# Reshaping a nanobody against a Bacillus glycosyltransferase

A loop phenylalanine, its aromatic ring set between a glutamate and an asparagine, was the most distinctive residue of this site on a family 2 glycosyltransferase from the Bacillus subtilis group. The binder was a nanobody, and residues are numbered sequentially along each chain shown. All structures and verdicts on binding came from computation, and none was checked by experiment.

Target sequence, possibly a single domain: MYKPCDKKTIVSFTMVKNEADIIEVFIRYNLKFLDHMFISINRPNDETRTILQNLLNEGLPITLWEDDDPSFEQNKKTTEAYHKISKEFNFDAIIFWTPMSLYMEI

Starting nanobody: QVQLVESGGGLVQAGGSLRLSCAASGFTVSDHVMRWYRQAPGKEREWVAAISPGGGNTYYADSVKGRFTISRDNAKNTVYLQMNSLKPEDTAVYYCNVLARDPDGKPRPYWGQGTQVTVSA

In the starting model, CDR3 gathered around target F89 and N90, while CDR1 and CDR2 met the target stretch from N57 to P61. The framework contributed too: E44 lay against target K32 and F33, W47 against target E58 and L60, and R45 formed a salt bridge with target D35.

## P109M

The CDR3 swap P109M was predicted to bind much more weakly than the start. Proline had nestled against target T9, D35 and F89, whereas methionine kept D35, gave up T9 and F89, and reached target P61. A long, flexible side chain probably fitted this spot less well than the compact ring.

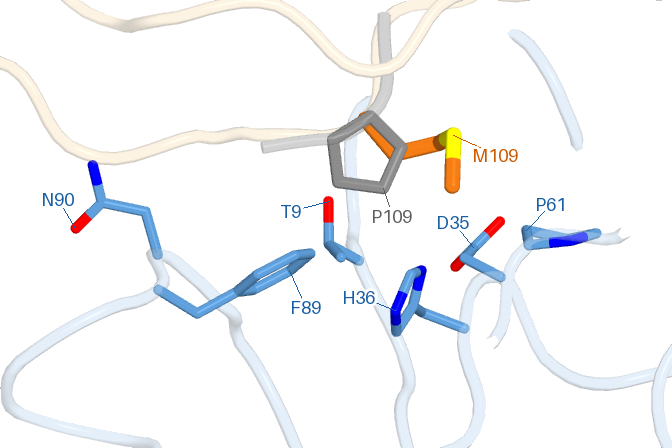
P109M near target T9, D35, P61 and F89, with the old side chain gray, the new one orange and target residues blue. Only one of the repeated predictions is pictured each time, with dashes for its possible hydrogen bonds; the text follows the consensus of the predictions, so the two can differ.

## R35Y

In CDR1, R35Y was strongly disfavored by the calculation. Arginine had hydrogen-bonded to the backbone of target G59 and rested against target P61, and with tyrosine the nanobody could not be placed reliably. A rigid phenol presumably could not reproduce arginine's reach and bonding geometry.

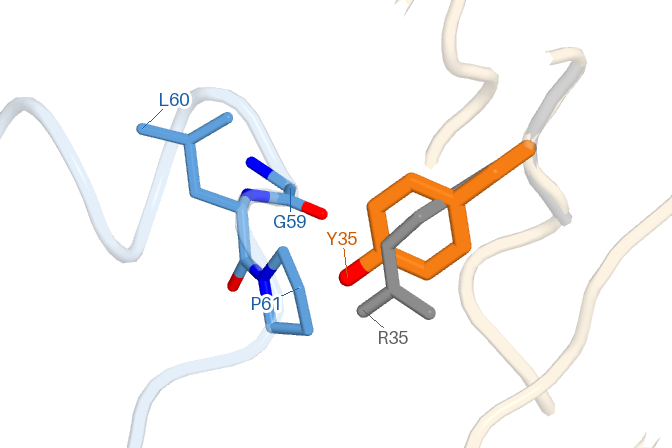
R35Y laid onto the earlier pose, beside target G59, L60 and P61.

## D102S, D104N and P109Y

This candidate combined D102S, D104N and P109Y in CDR3 and scored far below the start. The aspartates had hydrogen-bonded to target N90, and the proline had touched target T9, D35 and F89. No dependable complex emerged, and the damage could not be assigned to any single swap.

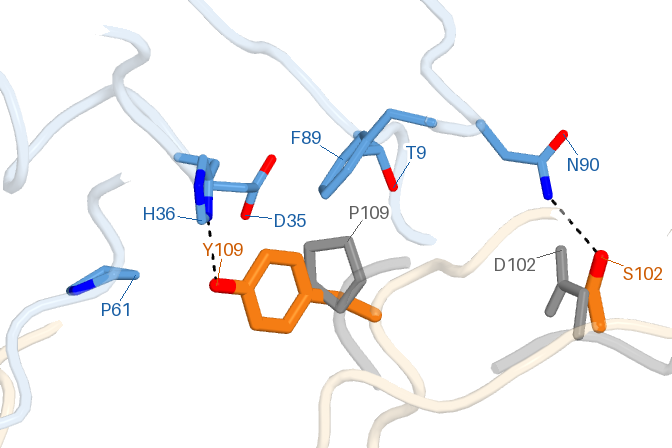
P109Y and D102S with target T9, D35, F89 and N90.

## R35I

R35I was predicted to be highly deleterious and left the binding mode uncertain. Isoleucine offers hydrophobic surface but has no side-chain donor for the backbone of target G59, which suggests that arginine supplied more than a cover for target P61.

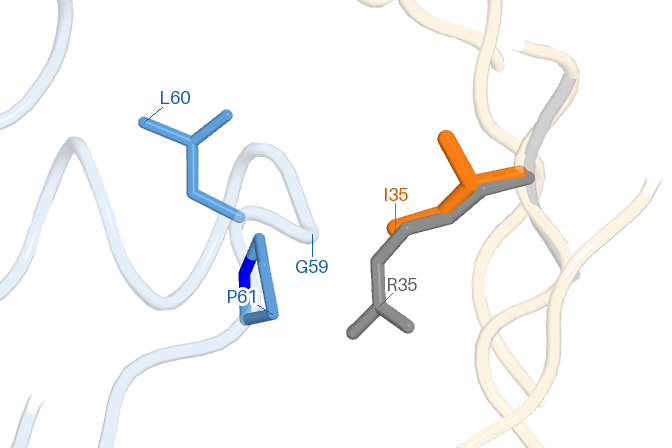
R35I superimposed on the earlier pose, near target G59, L60 and P61.

## D104G

With D104G alone, the nanobody scored far below the starting design, which remained the best so far. The swap removed a side chain that hydrogen-bonded to target N90, and glycine may also have loosened CDR3. The modelled complex was too uncertain to confirm either explanation.

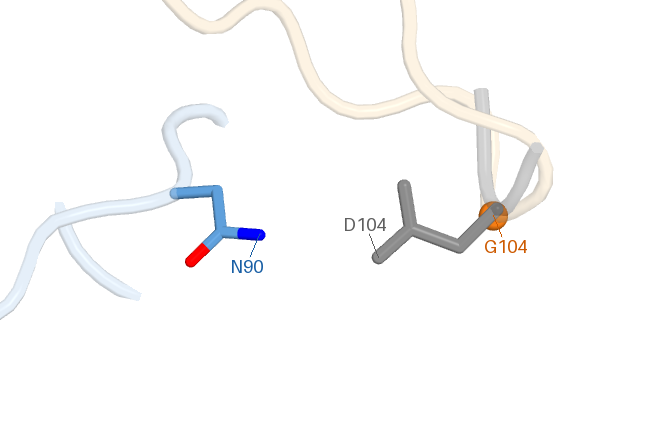
D104G next to target N90.

## Y59G

The CDR2 swap Y59G was predicted to bind more tightly and became the best design so far. Tyrosine had lain against target N57 and E58 and hydrogen-bonded to the N57 backbone, while glycine only grazed E58. Binder A50 gained contact with target G59.

Elsewhere, binder R45 lost its hydrogen bond to the target L34 backbone, W111 its bond to target D35, and R108 its packing against target N90. The nanobody may have settled differently, but these contacts did not readily explain the gain.

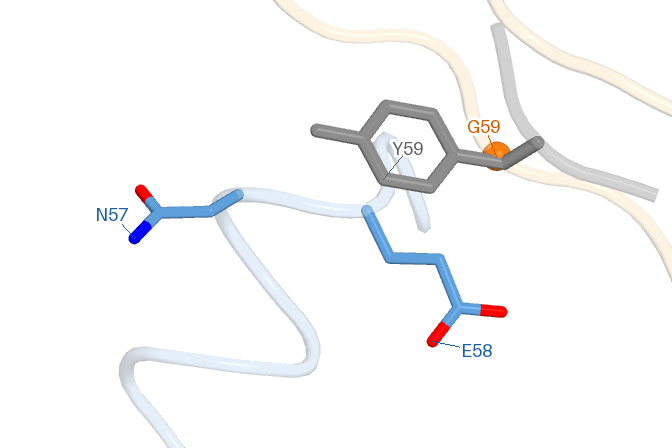
Y59G beside target N57 and E58.

## L99W, D102Y and K106T

Added to the Y59G design, L99W, D102Y and K106T were heavily disfavored. Binder L99 had touched target F89 and D102 had bonded to target N90. K106 had stretched along target E88 to N90, hydrogen-bonding to N90 and the S86 backbone. Threonine is probably too short for that job, and the new aromatic rings may have crowded the loop, but there was no trustworthy structure to check.

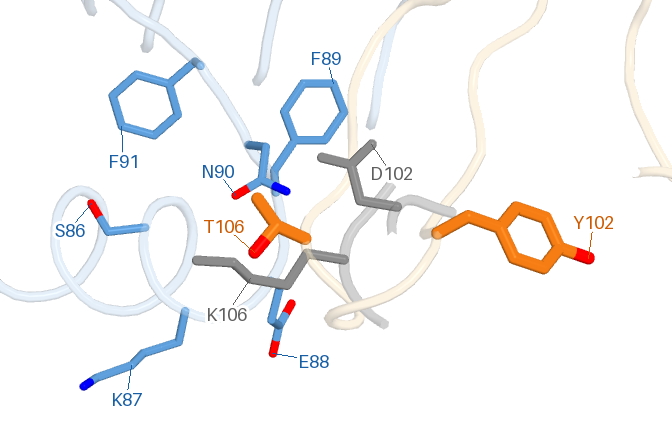
K106T and D102Y laid onto the earlier pose, along target S86 to F91.

## G59K

Binding was predicted to be much weaker after G59K in the nanobody. Lysine might seem a natural partner for target E58, which the glycine had just brushed, yet no convincing arrangement of the chains was found. A nearby opposite charge does not guarantee a usable salt bridge.

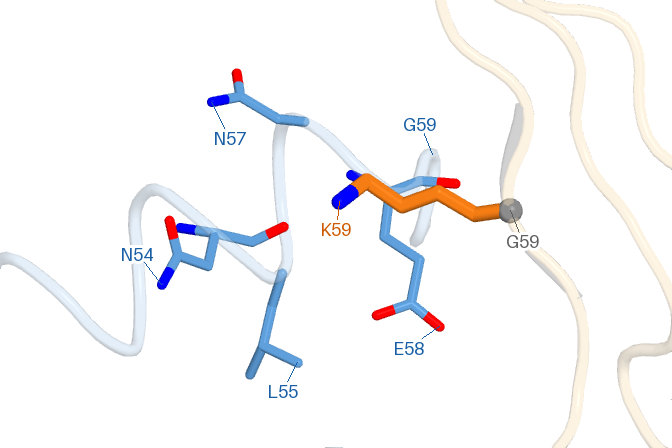
Binder G59K overlaid on the earlier pose, near target N54, N57 and E58.

## R35S

R35S scored far below the best design so far, and the nanobody's position became unclear. Serine can donate a hydrogen bond, but it was probably too short to reach the target G59 backbone or cover target P61 as arginine had.

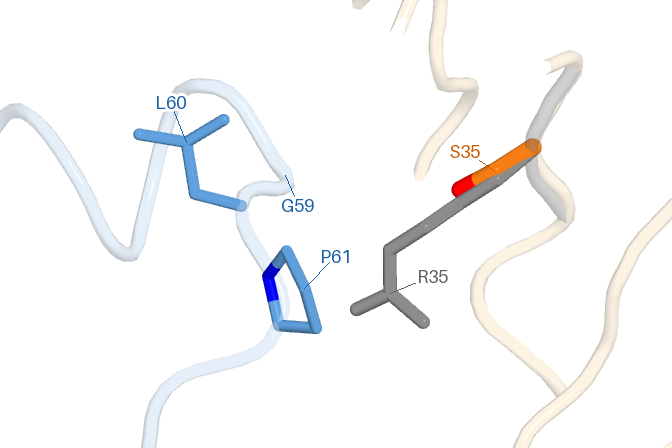
R35S placed on the earlier pose, with target G59, L60 and P61.

## P107Q

The calculation favored P107Q in CDR3, and it was carried forward alongside Y59G. Glutamine preserved the contact with target F89 and the main-chain hydrogen bond with target N90, and added main-chain pairing with target E88. Proline lacks an amide hydrogen, so the benefit may have come from freeing the backbone to donate a bond.

Binder R101 also gained a salt bridge with target E88, although K106 lost its hydrogen bond to target N90 and P109 drew away from target F89.

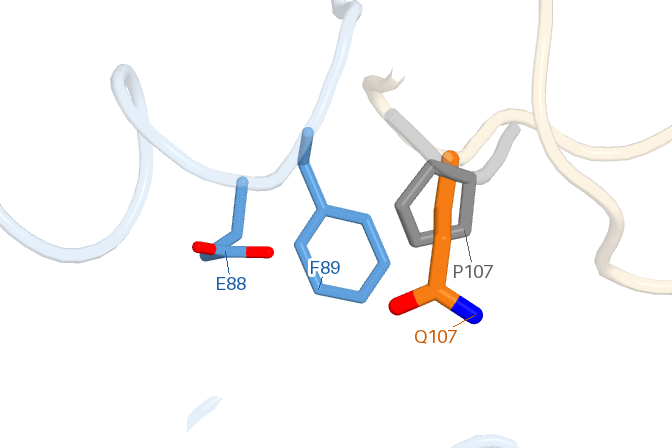
P107Q against target E88 and F89.

## R35Y with Y59G and P107Q in place

On this new background, R35Y was again predicted to be highly deleterious. With arginine's hold on target G59 and P61 gone, the complex could not be modelled with confidence. The added pairing in CDR3 apparently did not compensate.

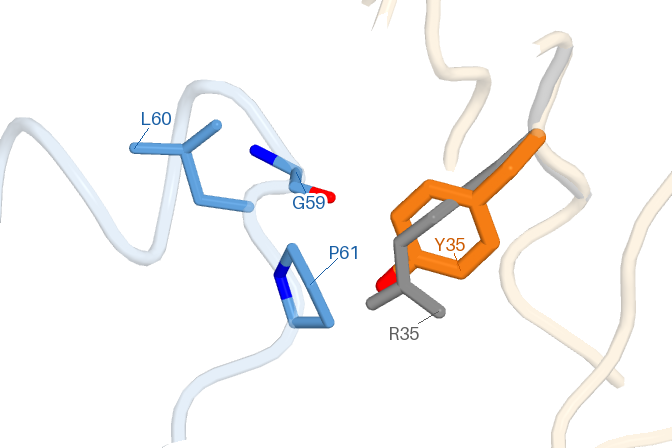
R35Y set onto the earlier pose, facing target G59, L60 and P61.

## D104G with Y59G and P107Q in place

This time D104G was predicted to be neutral, and it was not adopted. The hydrogen bond to target N90 disappeared, while binder W111 gained contact with target K7. The same swap had been very costly in the starting design, so the intervening changes may have made the interface less reliant on this aspartate.

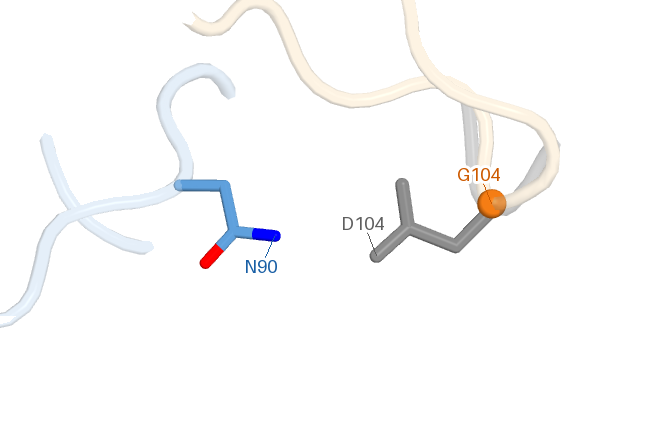
D104G shown with target N90.

## D104N

D104N scored about level with the best design so far, which therefore kept its aspartate. Despite its similar shape, asparagine did not maintain the bond to target N90 or any other lasting contact. Binder P109 regained target F89 while K106 slipped off target K87, and the D104 bond again seemed dispensable in this background.

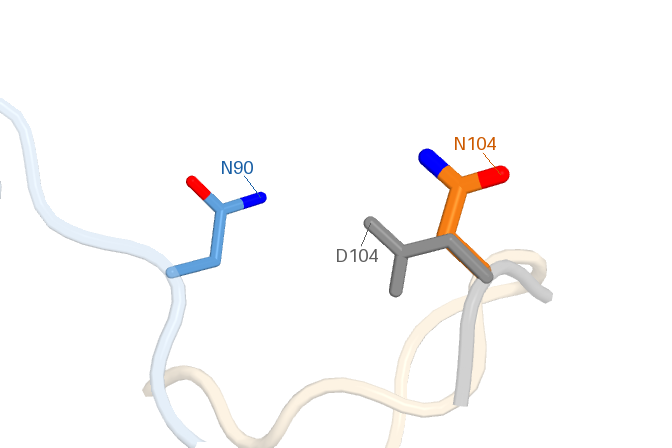
D104N shown with target N90.

## G59S, L99I and D102I

The candidate carrying G59S, L99I and D102I was predicted to bind more weakly and was dropped. Serine lay against target E58 and bonded to its backbone, and I99 touched target H36 as well as F89. Binder V33 and P109 picked up target G59 and F89, respectively.

However, I102 made no lasting contact, and neither it nor binder D104 now bonded to target N90. Losing that polar attachment may have outweighed the new packing, although the swaps were not tested separately.

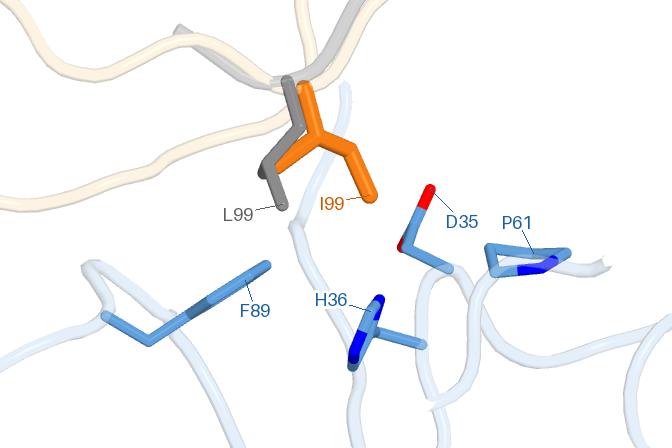
L99I among target D35, H36, P61 and F89.

## S52R, G59H and P109T

Together, S52R, G59H and P109T scored above the best design so far, and all were kept. Where binder S52 had made no persistent contact, arginine reached the target L56 backbone with a hydrogen bond and leaned on target N57. Histidine bonded to the N57 backbone and lay against N57 and E58, much as the original tyrosine had.

In CDR3, T109 touched target D35, whereas the proline had by then touched only target T9. Binder R108 gained a hydrogen bond to target T9 and packing against N90, and binder V33 met target G59. The broader CDR2 contact is a plausible cause, but no single swap could be credited.

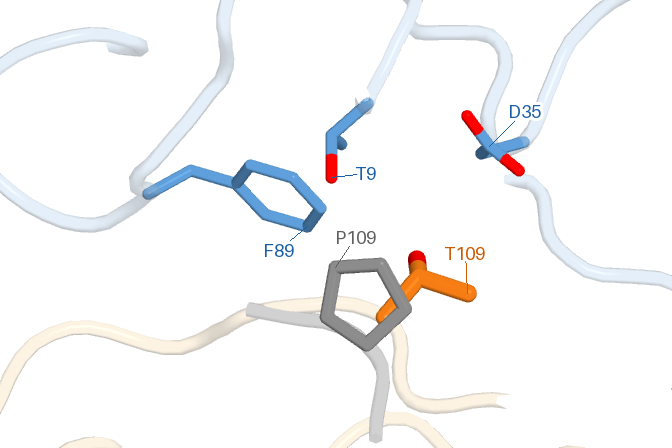
P109T near target T9, D35 and F89.

## R35L, A50E and Y110G

The calculation strongly disfavored R35L, A50E and Y110G together, and gave no reliable complex. Leucine could not replace arginine's bond to the target G59 backbone, and glutamate put bulk and charge where alanine had touched that same residue. Binder Y110 had no stable target contact, so any effect there was probably indirect.

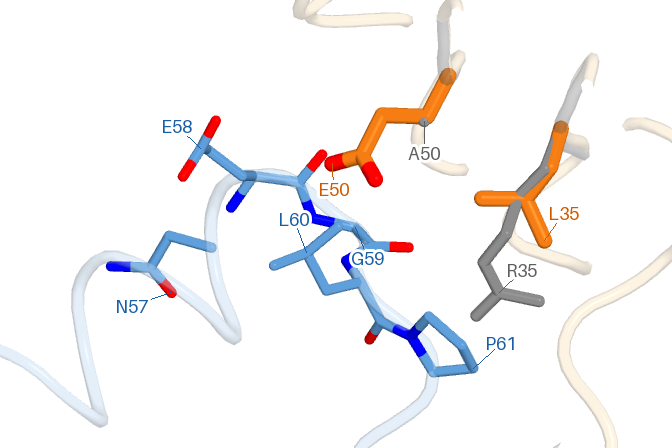
R35L and A50E laid onto the earlier pose, along target N57 to P61.

## L99E, P103L and D104M

Much weaker binding was predicted for L99E, P103L and D104M, with the nanobody's placement unresolved. Glutamate brought a charge to the position that had lain against target F89, a likely mismatch. Methionine also gave up the aspartate's bond to target N90, and replacing binder P103, which had no regular contact, may have altered the loop's shape.

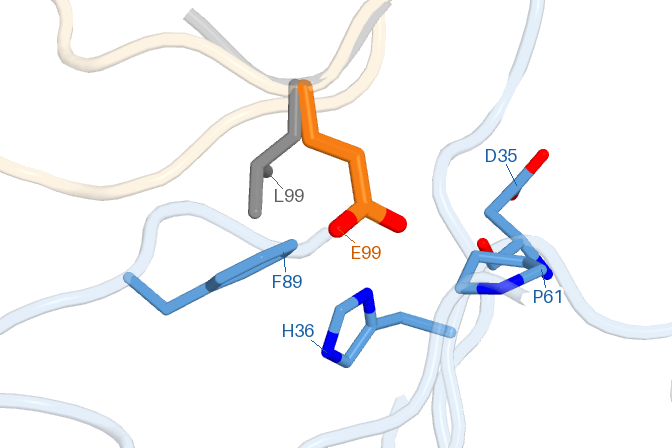
L99E superimposed on the earlier pose, near target D35, H36, P61 and F89.

## The final design and what the target wants

The best design overall carried S52R, Y59H (by way of glycine), P107Q and P109T. It was predicted to bind far more tightly than the start, with a confidently modelled interface.

Final nanobody: QVQLVESGGGLVQAGGSLRLSCAASGFTVSDHVMRWYRQAPGKEREWVAAIRPGGGNTHYADSVKGRFTISRDNAKNTVYLQMNSLKPEDTAVYYCNVLARDPDGKQRTYWGQGTQVTVSA

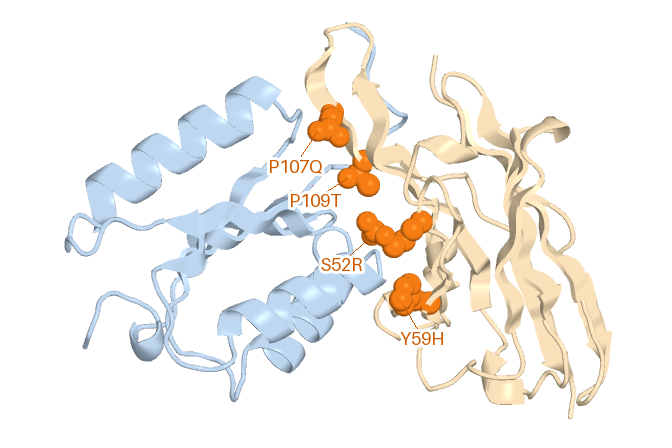
The whole final complex, with the target pale blue, the binder pale orange and side chains that differ from the start as orange spheres.

The predictions favored a binder that hydrogen-bonded to the target's exposed backbone. The clearest preference was for arginine at binder position 35, long enough to bond to target G59 while lying against P61. Tyrosine, isoleucine and serine were each strongly disfavored there, as was a combination containing leucine. In CDR2, the favored set was a small A50 with the hydrogen-bonding R52 and H59, whereas lysine at binder position 59 was disfavored.

Around target F89 and N90, the best models had a hydrophobic L99, a long K106, a polar D102 and a glutamine at 107 whose backbone was free to pair, though the first three were only varied in combinations. Binder D104 became replaceable once Y59G and P107Q were present. Binder position 109 seemed to suit compact proline or threonine over long or bulky side chains. Binder R45 and R108 formed salt bridges with target D35 and D92 but were never varied, so their importance rested on the modelled contacts alone.